# Designing a minibinder against a Corallococcus PEP-CTERM protein

The target was the PEP-CTERM sorting domain-containing protein from Corallococcus.

Target sequence: MADAGYRSIEVSVVNNTQATLNVRTATITGVDTGWIDGEQATVGEPIEQYAGALWGVSTDNPAATAGATVHLSGFGNVPVAIDFRNDQFGTSTVNATGNDKIRTSVGQLQTSDPNHTIFQVELLPAQTIAHTQALALRGVGGIAGLLAAHKKDK

Starting binder: NLVRKYFKKARKLVKVAKNSEQFQYVIIAIYWLKESAFNPTFSKEKLEKYFKIFDKYYEKILKEKDPEKRLELMKKLVKELKEYYEKNQ

In silico complex, binder last:
Amino acid sequence: MADAGYRSIEVSVVNNTQATLNVRTATITGVDTGWIDGEQATVGEPIEQYAGALWGVSTDNPAATAGATVHLSGFGNVPVAIDFRNDQFGTSTVNATGNDKIRTSVGQLQTSDPNHTIFQVELLPAQTIAHTQALALRGVGGIAGLLAAHKKDK
Amino acid sequence: NLVRKYFKKARKLVKVAKNSEQFQYVIIAIYWLKESAFNPTFSKEKLEKYFKIFDKYYEKILKEKDPEKRLELMKKLVKELKEYYEKNQ
């Protein structure tokens, strides 16, 4: 059972929106790439409000990009798209595209080995109202605060 | 192998996280496990001791029913993993 292979990228996804989202599609985009065991995005997987999922792909091929694209449906006019990849040069890219109801925030948990990266995507309400703003600040503060505290305290 | 064993345990903690704050701390714990496992200066012996820190908290977290106490255990796990890594890299 392959763990992280030669190259990997993992994405934690936190749903701080008002609705349950479901994995509508999950497609590996890299060659010689597979889901890390226990970190597969599975069609029909729910991510409830204030819940999260951890997805990851890896490859044993040093010349390959490890990558996948996941679409989440159930809230907003089109599915949220999360595209993540770590290319043959150890350059990771995470593009999280929201919709009319959902905005996204992407942060990296910096690792010393660029061939093995981990990111966090937070899904937040797109429109700000007093209640929604308080919820979004609590969610953003948690992720941003934890990422900053881990780097600065080193 | 040992690294695969502990990442499997860590993924179990992801599944028992009951709110976004617990989930975030489990992800940070996975970050520190990943950082240790892929740091070439981290000897096999250091990594084994590092994994024993994980074991110290793992069963307690699984068994703890009070979400606030469970979160405190997760925070302690993260703190000890971070401190050991910083001291021993």

All structures and binding effects here are model predictions, and experiments might show something different.

## Helix 2 and its neighbors

The first design put W32R and K34H into binder helix 2, and the calculation strongly disfavored it. Trp32 had rested on the target's His150, while Lys34 had formed a salt bridge with target Glu10, lain against His116 and hydrogen-bonded to the Thr117 backbone. Histidine is shorter and mostly uncharged, so it probably could not replace that bridge. No reliable binding mode emerged, and the two mutations could not be judged separately.

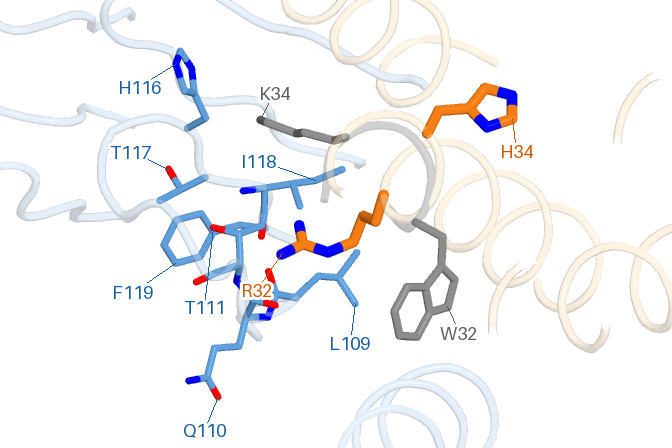
K34H and W32R overlaid on the earlier pose near target Thr111, His116 and Thr117, with old side chains gray, new ones orange and target residues blue. Here and below, any dashes link polar atoms that lie close in one sampled model; a bond that most other predictions lack is treated as absent in the text.

Q24T in helix 2, with V78F and E86H in helix 4, was also heavily disfavored. The binder's Gln24 had lain against target Ile143 and Leu146, whereas the shorter threonine only grazed Gln120. Binder Ile28 lost Leu146 too. Neither new helix 4 residue held a contact, although their effect on the binder's own fold could have mattered.

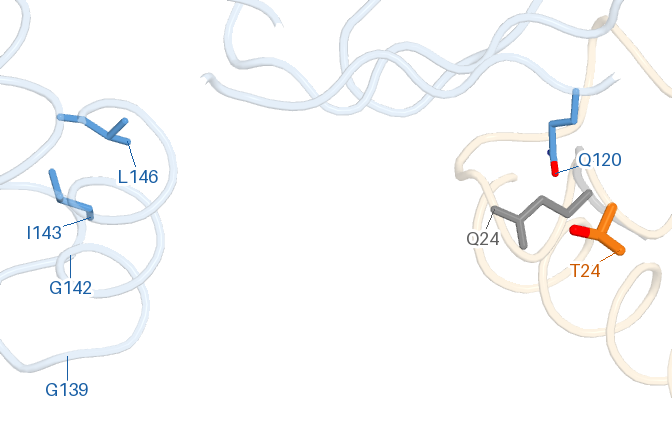
Q24T with target Gln120, Ile143 and Leu146.

The calculation disfavored N19Q, F38Q and E86M, in a binder loop, helix 2 and helix 4 respectively. Phe38 had covered target Ala4 and His116, and glutamine traded that for a hydrogen bond to Ser112. Binder position 19 stayed marginal, while Met86 reached target Lys154. Losing the aromatic ring was a plausible cost, since an exposed hydrogen bond must compete with water.

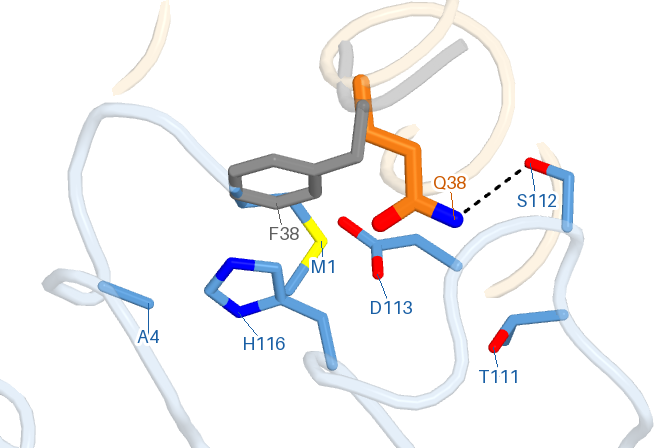
F38Q with target Ala4, Ser112 and His116.

Pairing R4N in helix 1 with E35I in helix 2 was likewise disfavored. The binder's Glu35 had hydrogen-bonded to both the backbone and side chain of target Ser112. Isoleucine cannot make those bonds and kept only the contact with Thr111. Binder Asn4 sat closer against target Asp3 than the arginine had, but apparently did not compensate.

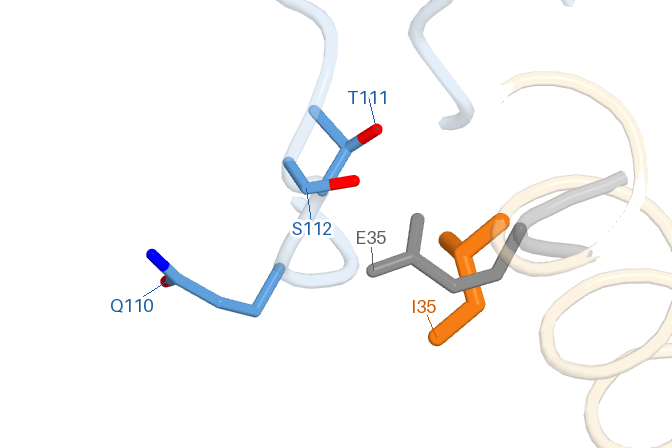
E35I with target Gln110, Thr111 and Ser112.

E21Y and Y31K, both in helix 2, were favored by the calculation. Binder Glu21 had no lasting contact, whereas tyrosine met target Leu146 and His150. Lys31 kept the old tyrosine's contacts with target Leu109, Gln110 and Thr111, including the hydrogen bond to the Gln110 backbone, and exchanged His150 for Ile118. Lysine's long hydrocarbon stem can pack much as a nonpolar residue does. The binder also shifted, and neither mutation could take sole credit. Both were carried forward in the best design so far.

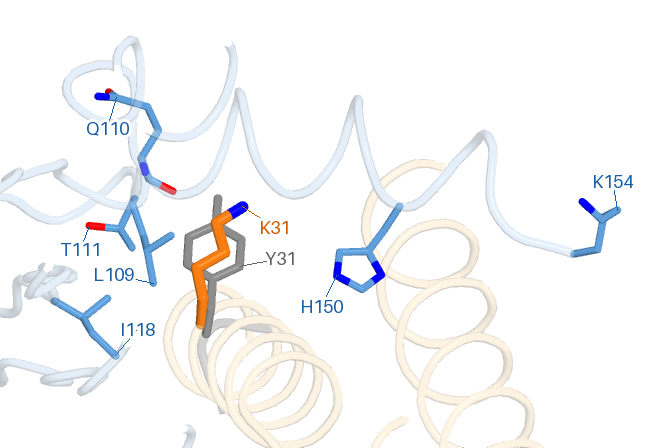
Y31K with target Leu109, Gln110, Thr111 and Ile118.

## Helices 1 and 2 along the target's strands and loops

Against that new baseline, the helix 2 pair Q24R and I30V was disfavored. The binder's Gln24 had been nestled against target Val14 and Leu146, but arginine merely brushed Gln120, perhaps because it was too long for the space. Valine at binder position 30 gave up a faint contact with target Leu54, and binder Tyr21 came away from His150.

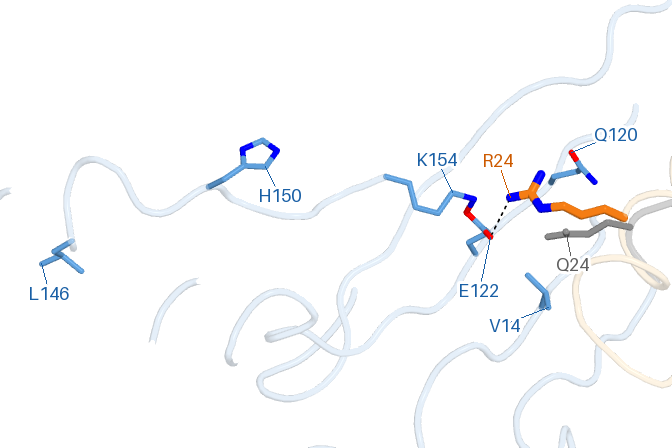
Q24R with target Val14, Gln120 and Leu146.

The next design combined R4K in helix 1 with Q24H and K34Q in helix 2, and was strongly disfavored. Binder Lys4 lacked the salt bridge that arginine had by then formed with target Asp3. Neutral Gln34 lost target Glu10 and His116, and His24 exchanged target Val14 for Ile143. The binder moved, breaking the backbone hydrogen bond between its Ser20 and target Tyr50, so the damage was spread across the interface.

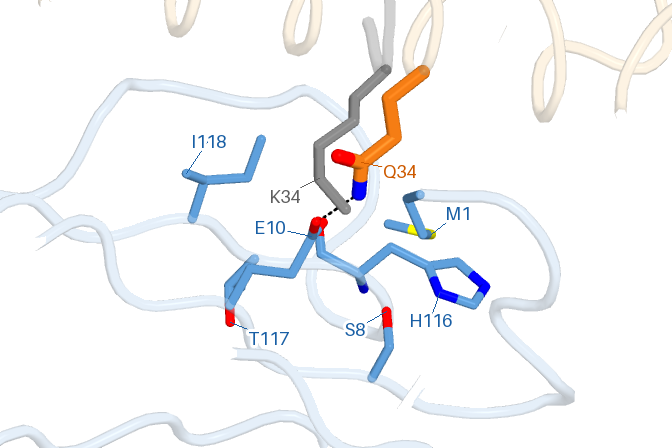
K34Q with target Glu10, His116 and Ile118.

The calculation weighed heavily against Y21L, F23V and K34L, all in helix 2. It found no convincing placement for the binder. Phe23 had spanned target Ser12, Val14, Gly52 and Ala53, where the small side chains leave room for a ring that valine probably could not fill. The binder also gave up the Tyr21 ring and the Lys34 charge, so the cause remained ambiguous.

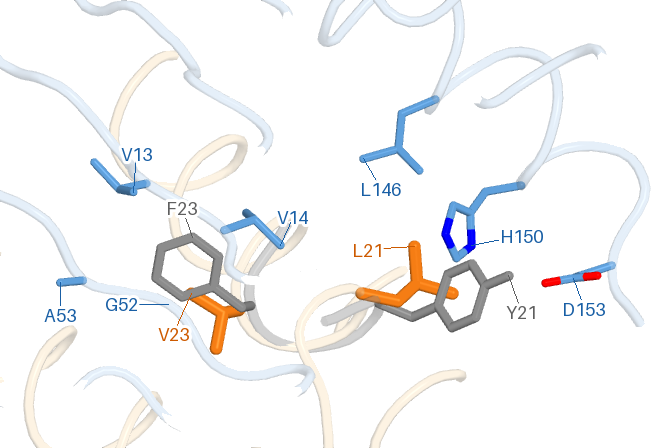
F23V and Y21L overlaid on the earlier pose near target Val14, Gly52, Ala53, Leu146 and His150.

R4W and R11Q in helix 1, together with K34L, were strongly disfavored as well. Again no dependable complex appeared. The binder's Arg11 had hydrogen-bonded to the target's Asp37 backbone, lain along Gly38 and paired with Glu39. These mutations removed the positive partners of target Asp3, Glu39 and Glu10 all at once, a likely problem on such an acidic surface.

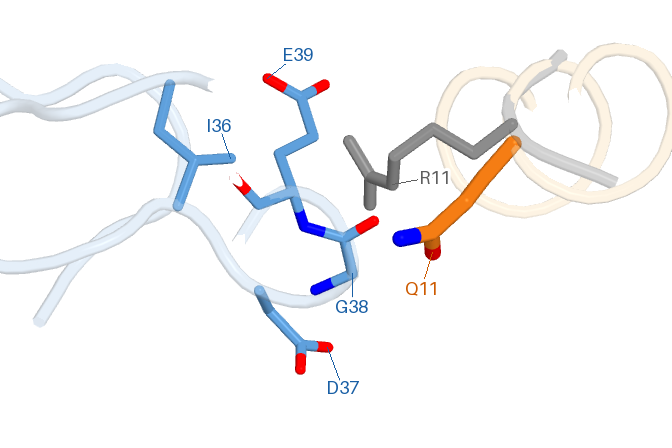
R11Q overlaid on the earlier pose near target Asp37, Gly38 and Glu39.

With R11H in helix 1 and K75Y in helix 4, the design was disfavored. Binder His11 stayed against target Gly38 and Glu39, but a hydrogen bond replaced the salt bridge and the Asp37 backbone bond disappeared. Tyr75 reached target Ile143 and Ala144, where lysine had only skimmed His150. The binder shifted and its Val14 left target Leu54, suggesting that the new contacts did not repay the looser hold of helix 1.

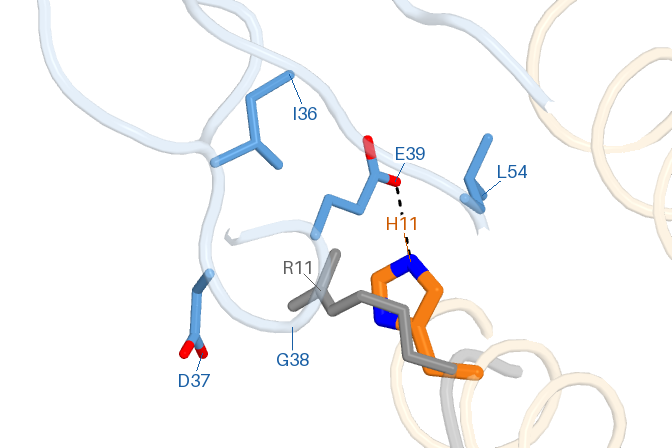
R11H with target Asp37, Gly38 and Glu39.

## Helix 2 around the target's Glu10 and His116

The calculation disfavored the neighboring helix 2 mutations K34Q and E35D. Binder Gln34 hydrogen-bonded to the target's His116 backbone but lost the Glu10 salt bridge and the packing on His116 and Ile118. Asp35 kept both hydrogen bonds to target Ser112, though it fitted less closely. Position 34 therefore looked the likelier source of the penalty.

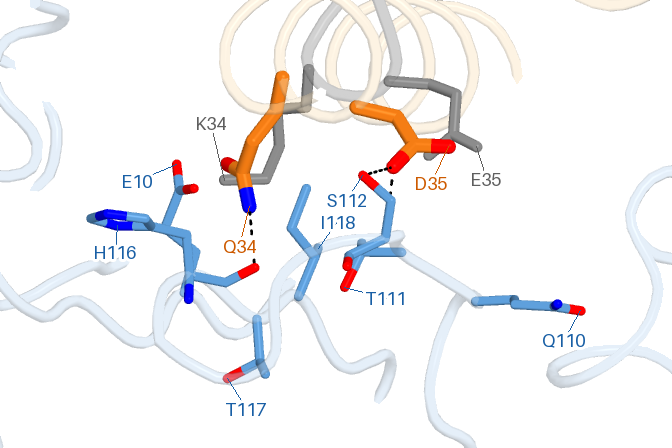
K34Q and E35D with target Glu10, Ser112, His116 and Ile118.

Shortening two helix 2 side chains with I27V and K34A was strongly disfavored. Binder Val27 kept target Ser12 but not Leu54, which binder Phe23 picked up. Ala34 hardly reached target Ile118 and offered nothing to Glu10 or His116. With both charge and packing gone, the alanine was probably the greater loss.

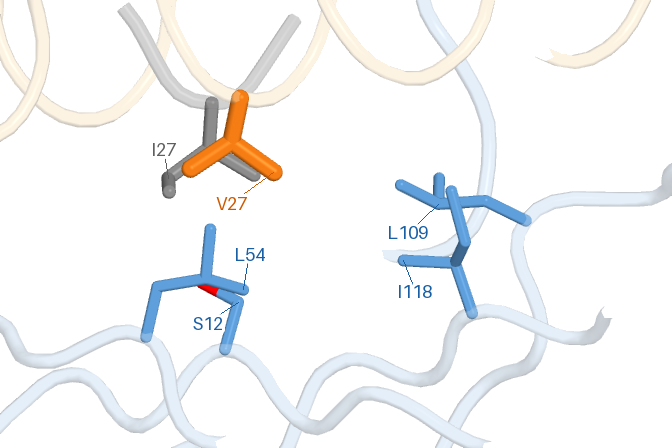
I27V with target Ser12 and Leu54.

N1D at the binder's N-terminus, with K34M and F38Y in helix 2, was favored. Met34 gave up the salt bridge to target Glu10 but lay across Thr111, His116, Thr117 and Ile118, suggesting that a long, flexible side chain could serve here without a charge. Tyr38 kept a ring against target Asp113 and His116 while losing Ala4. Position 1 made no steady contact before or after. The three were not separated, and all passed into the best design so far.

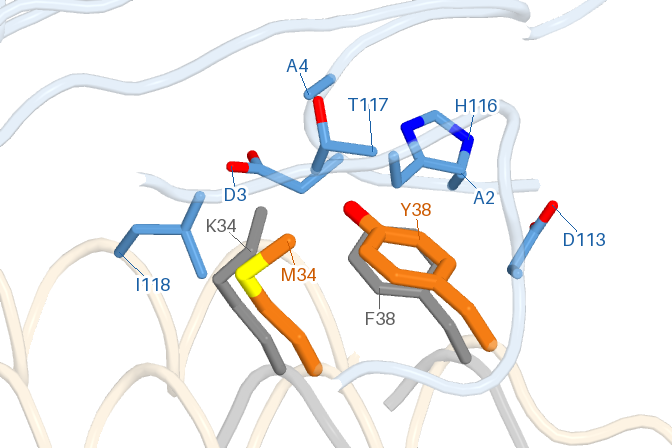
K34M and F38Y with target Ala4, Asp113, His116, Thr117 and Ile118.

M34F and S36G, again in helix 2, were disfavored by the calculation. Binder Phe34 touched target Glu10 and His116 but lost Thr111, Thr117 and Ile118, as though the rigid ring could not follow the surface. Binder position 36 had no stable contact in either form, but glycine tends to destabilize helices and may have contributed.

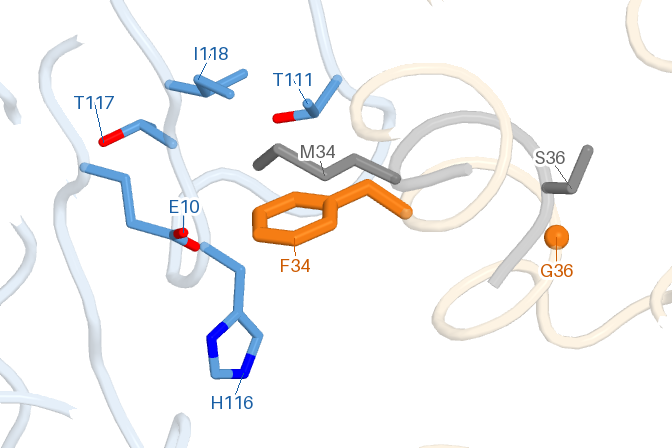
M34F with target Glu10, Thr111, His116 and Ile118.

The calculation favored the helix 2 trio I27V, I28L and I30K. The binder's Ile30 had only brushed the target, whereas Lys30 formed salt bridges with Glu10 and Glu39 and laid its stem on Leu54. Val27 again ceded target Leu54 to binder Phe23, and Leu28 lost the contact with target Ile143. Lysine was the likeliest contributor, since it gave Glu10 a positive partner again while Met34 stayed against His116 and Ile118. This became the best design so far, with all three mutations retained.

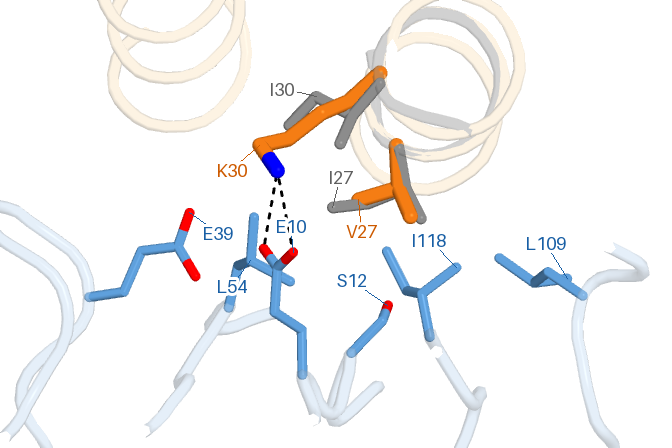
I27V and I30K with target Glu10, Ser12, Glu39 and Leu54.

Moving the lysine back along helix 2 with K30I and M34K was disfavored. Binder Lys34 regained target Glu10 but lacked methionine's contact with His116, and Ile30 only skimmed Glu10, Leu54 and Ile118. The binder shifted, and its Phe23 and Gln24 lost target Leu54 and Val14, respectively. The charge seemed better placed at position 30, where it reached both glutamates.

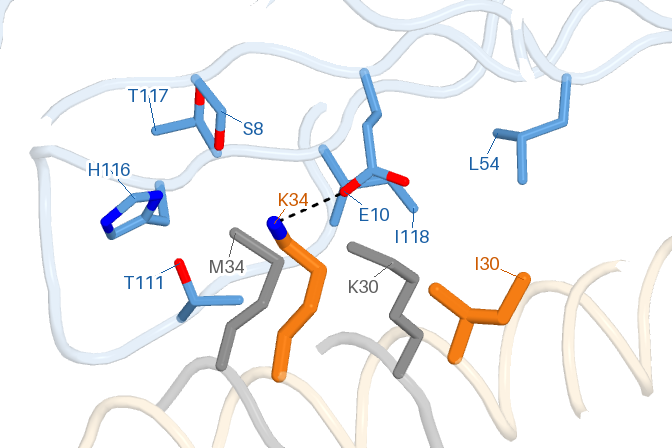
M34K and K30I with target Glu10, Leu54, His116 and Ile118.

## The target's acidic patch

R11E in helix 1 and Y21N in helix 2 made a design that the calculation strongly disfavored. It had no well-defined bound position. Binder Arg11 had been bridging target Asp3 and Glu39, so glutamate would be expected to repel both. Binder Tyr21 was by then only grazing target Leu147, making the charge reversal the more probable cause.

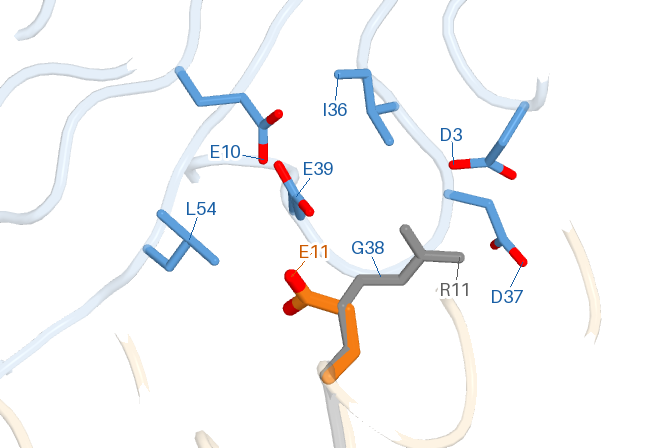
R11E overlaid on the earlier pose near target Asp3, Asp37 and Glu39.

F7Y in helix 1, with K30E and K31Q in helix 2, was also disfavored by a wide margin. The binder could not be placed reliably. Its Phe7 had rested on target Asp3, and Lys31 along Leu109, Gln110, Thr111 and Ile118. Glu30 would have faced target Glu10 and Glu39, making repulsion a reasonable explanation, although the other mutations may have added to it.

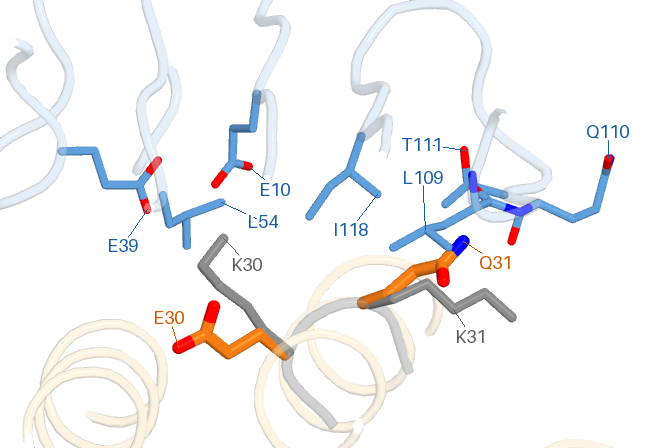
K31Q and K30E overlaid on the earlier pose near target Glu10, Glu39, Gln110 and Ile118.

## What the target wants from a binder

The best design overall carried N1D, E21Y, I27V, I28L, I30K, Y31K, K34M and F38Y. The calculation strongly favored it over the start and predicted its interface with confidence.

Final binder: DLVRKYFKKARKLVKVAKNSYQFQYVVLAKKWLMESAYNPTFSKEKLEKYFKIFDKYYEKILKEKDPEKRLELMKKLVKELKEYYEKNQ

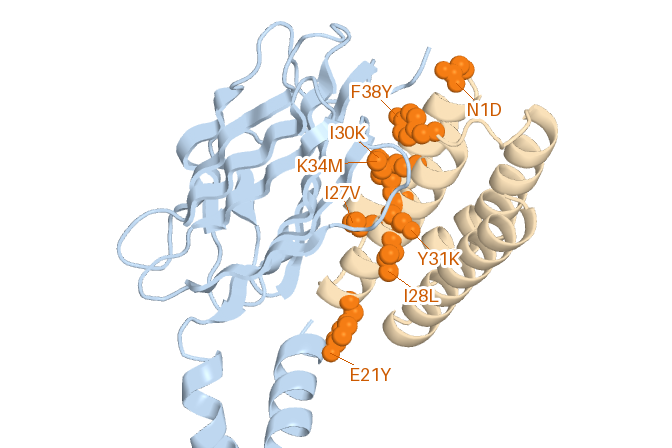
The whole final complex, with the target pale blue, the binder pale orange and side chains that differ from the start as orange spheres.

The predictions favored long, positive side chains at binder positions 11 and 30, facing target Asp3, Glu10 and Glu39. Beside them, they favored flexible packing from Lys31 along target Leu109 to Thr111, and from Met34 on His116 and Ile118. Aromatic rings suited binder position 23, over target Gly52 and Ala53, and position 38, against His116.

The preferred polar contacts came from binder Ser20 to the target's Tyr50 backbone, Gln24 to Gln120 in the final model, and an acidic residue at position 35 to Ser112. Contacts with the target's C-terminal stretch largely faded as the designs improved.

The predictions argued against acidic residues at binder positions 11 and 30, against replacing Gln24, and against a nonpolar residue at 35. At position 34, designs with alanine, glutamine, leucine, histidine or phenylalanine were all disfavored. Because every design changed several residues, these preferences remain inferences, with the charge pattern facing the target's acidic patch the best supported.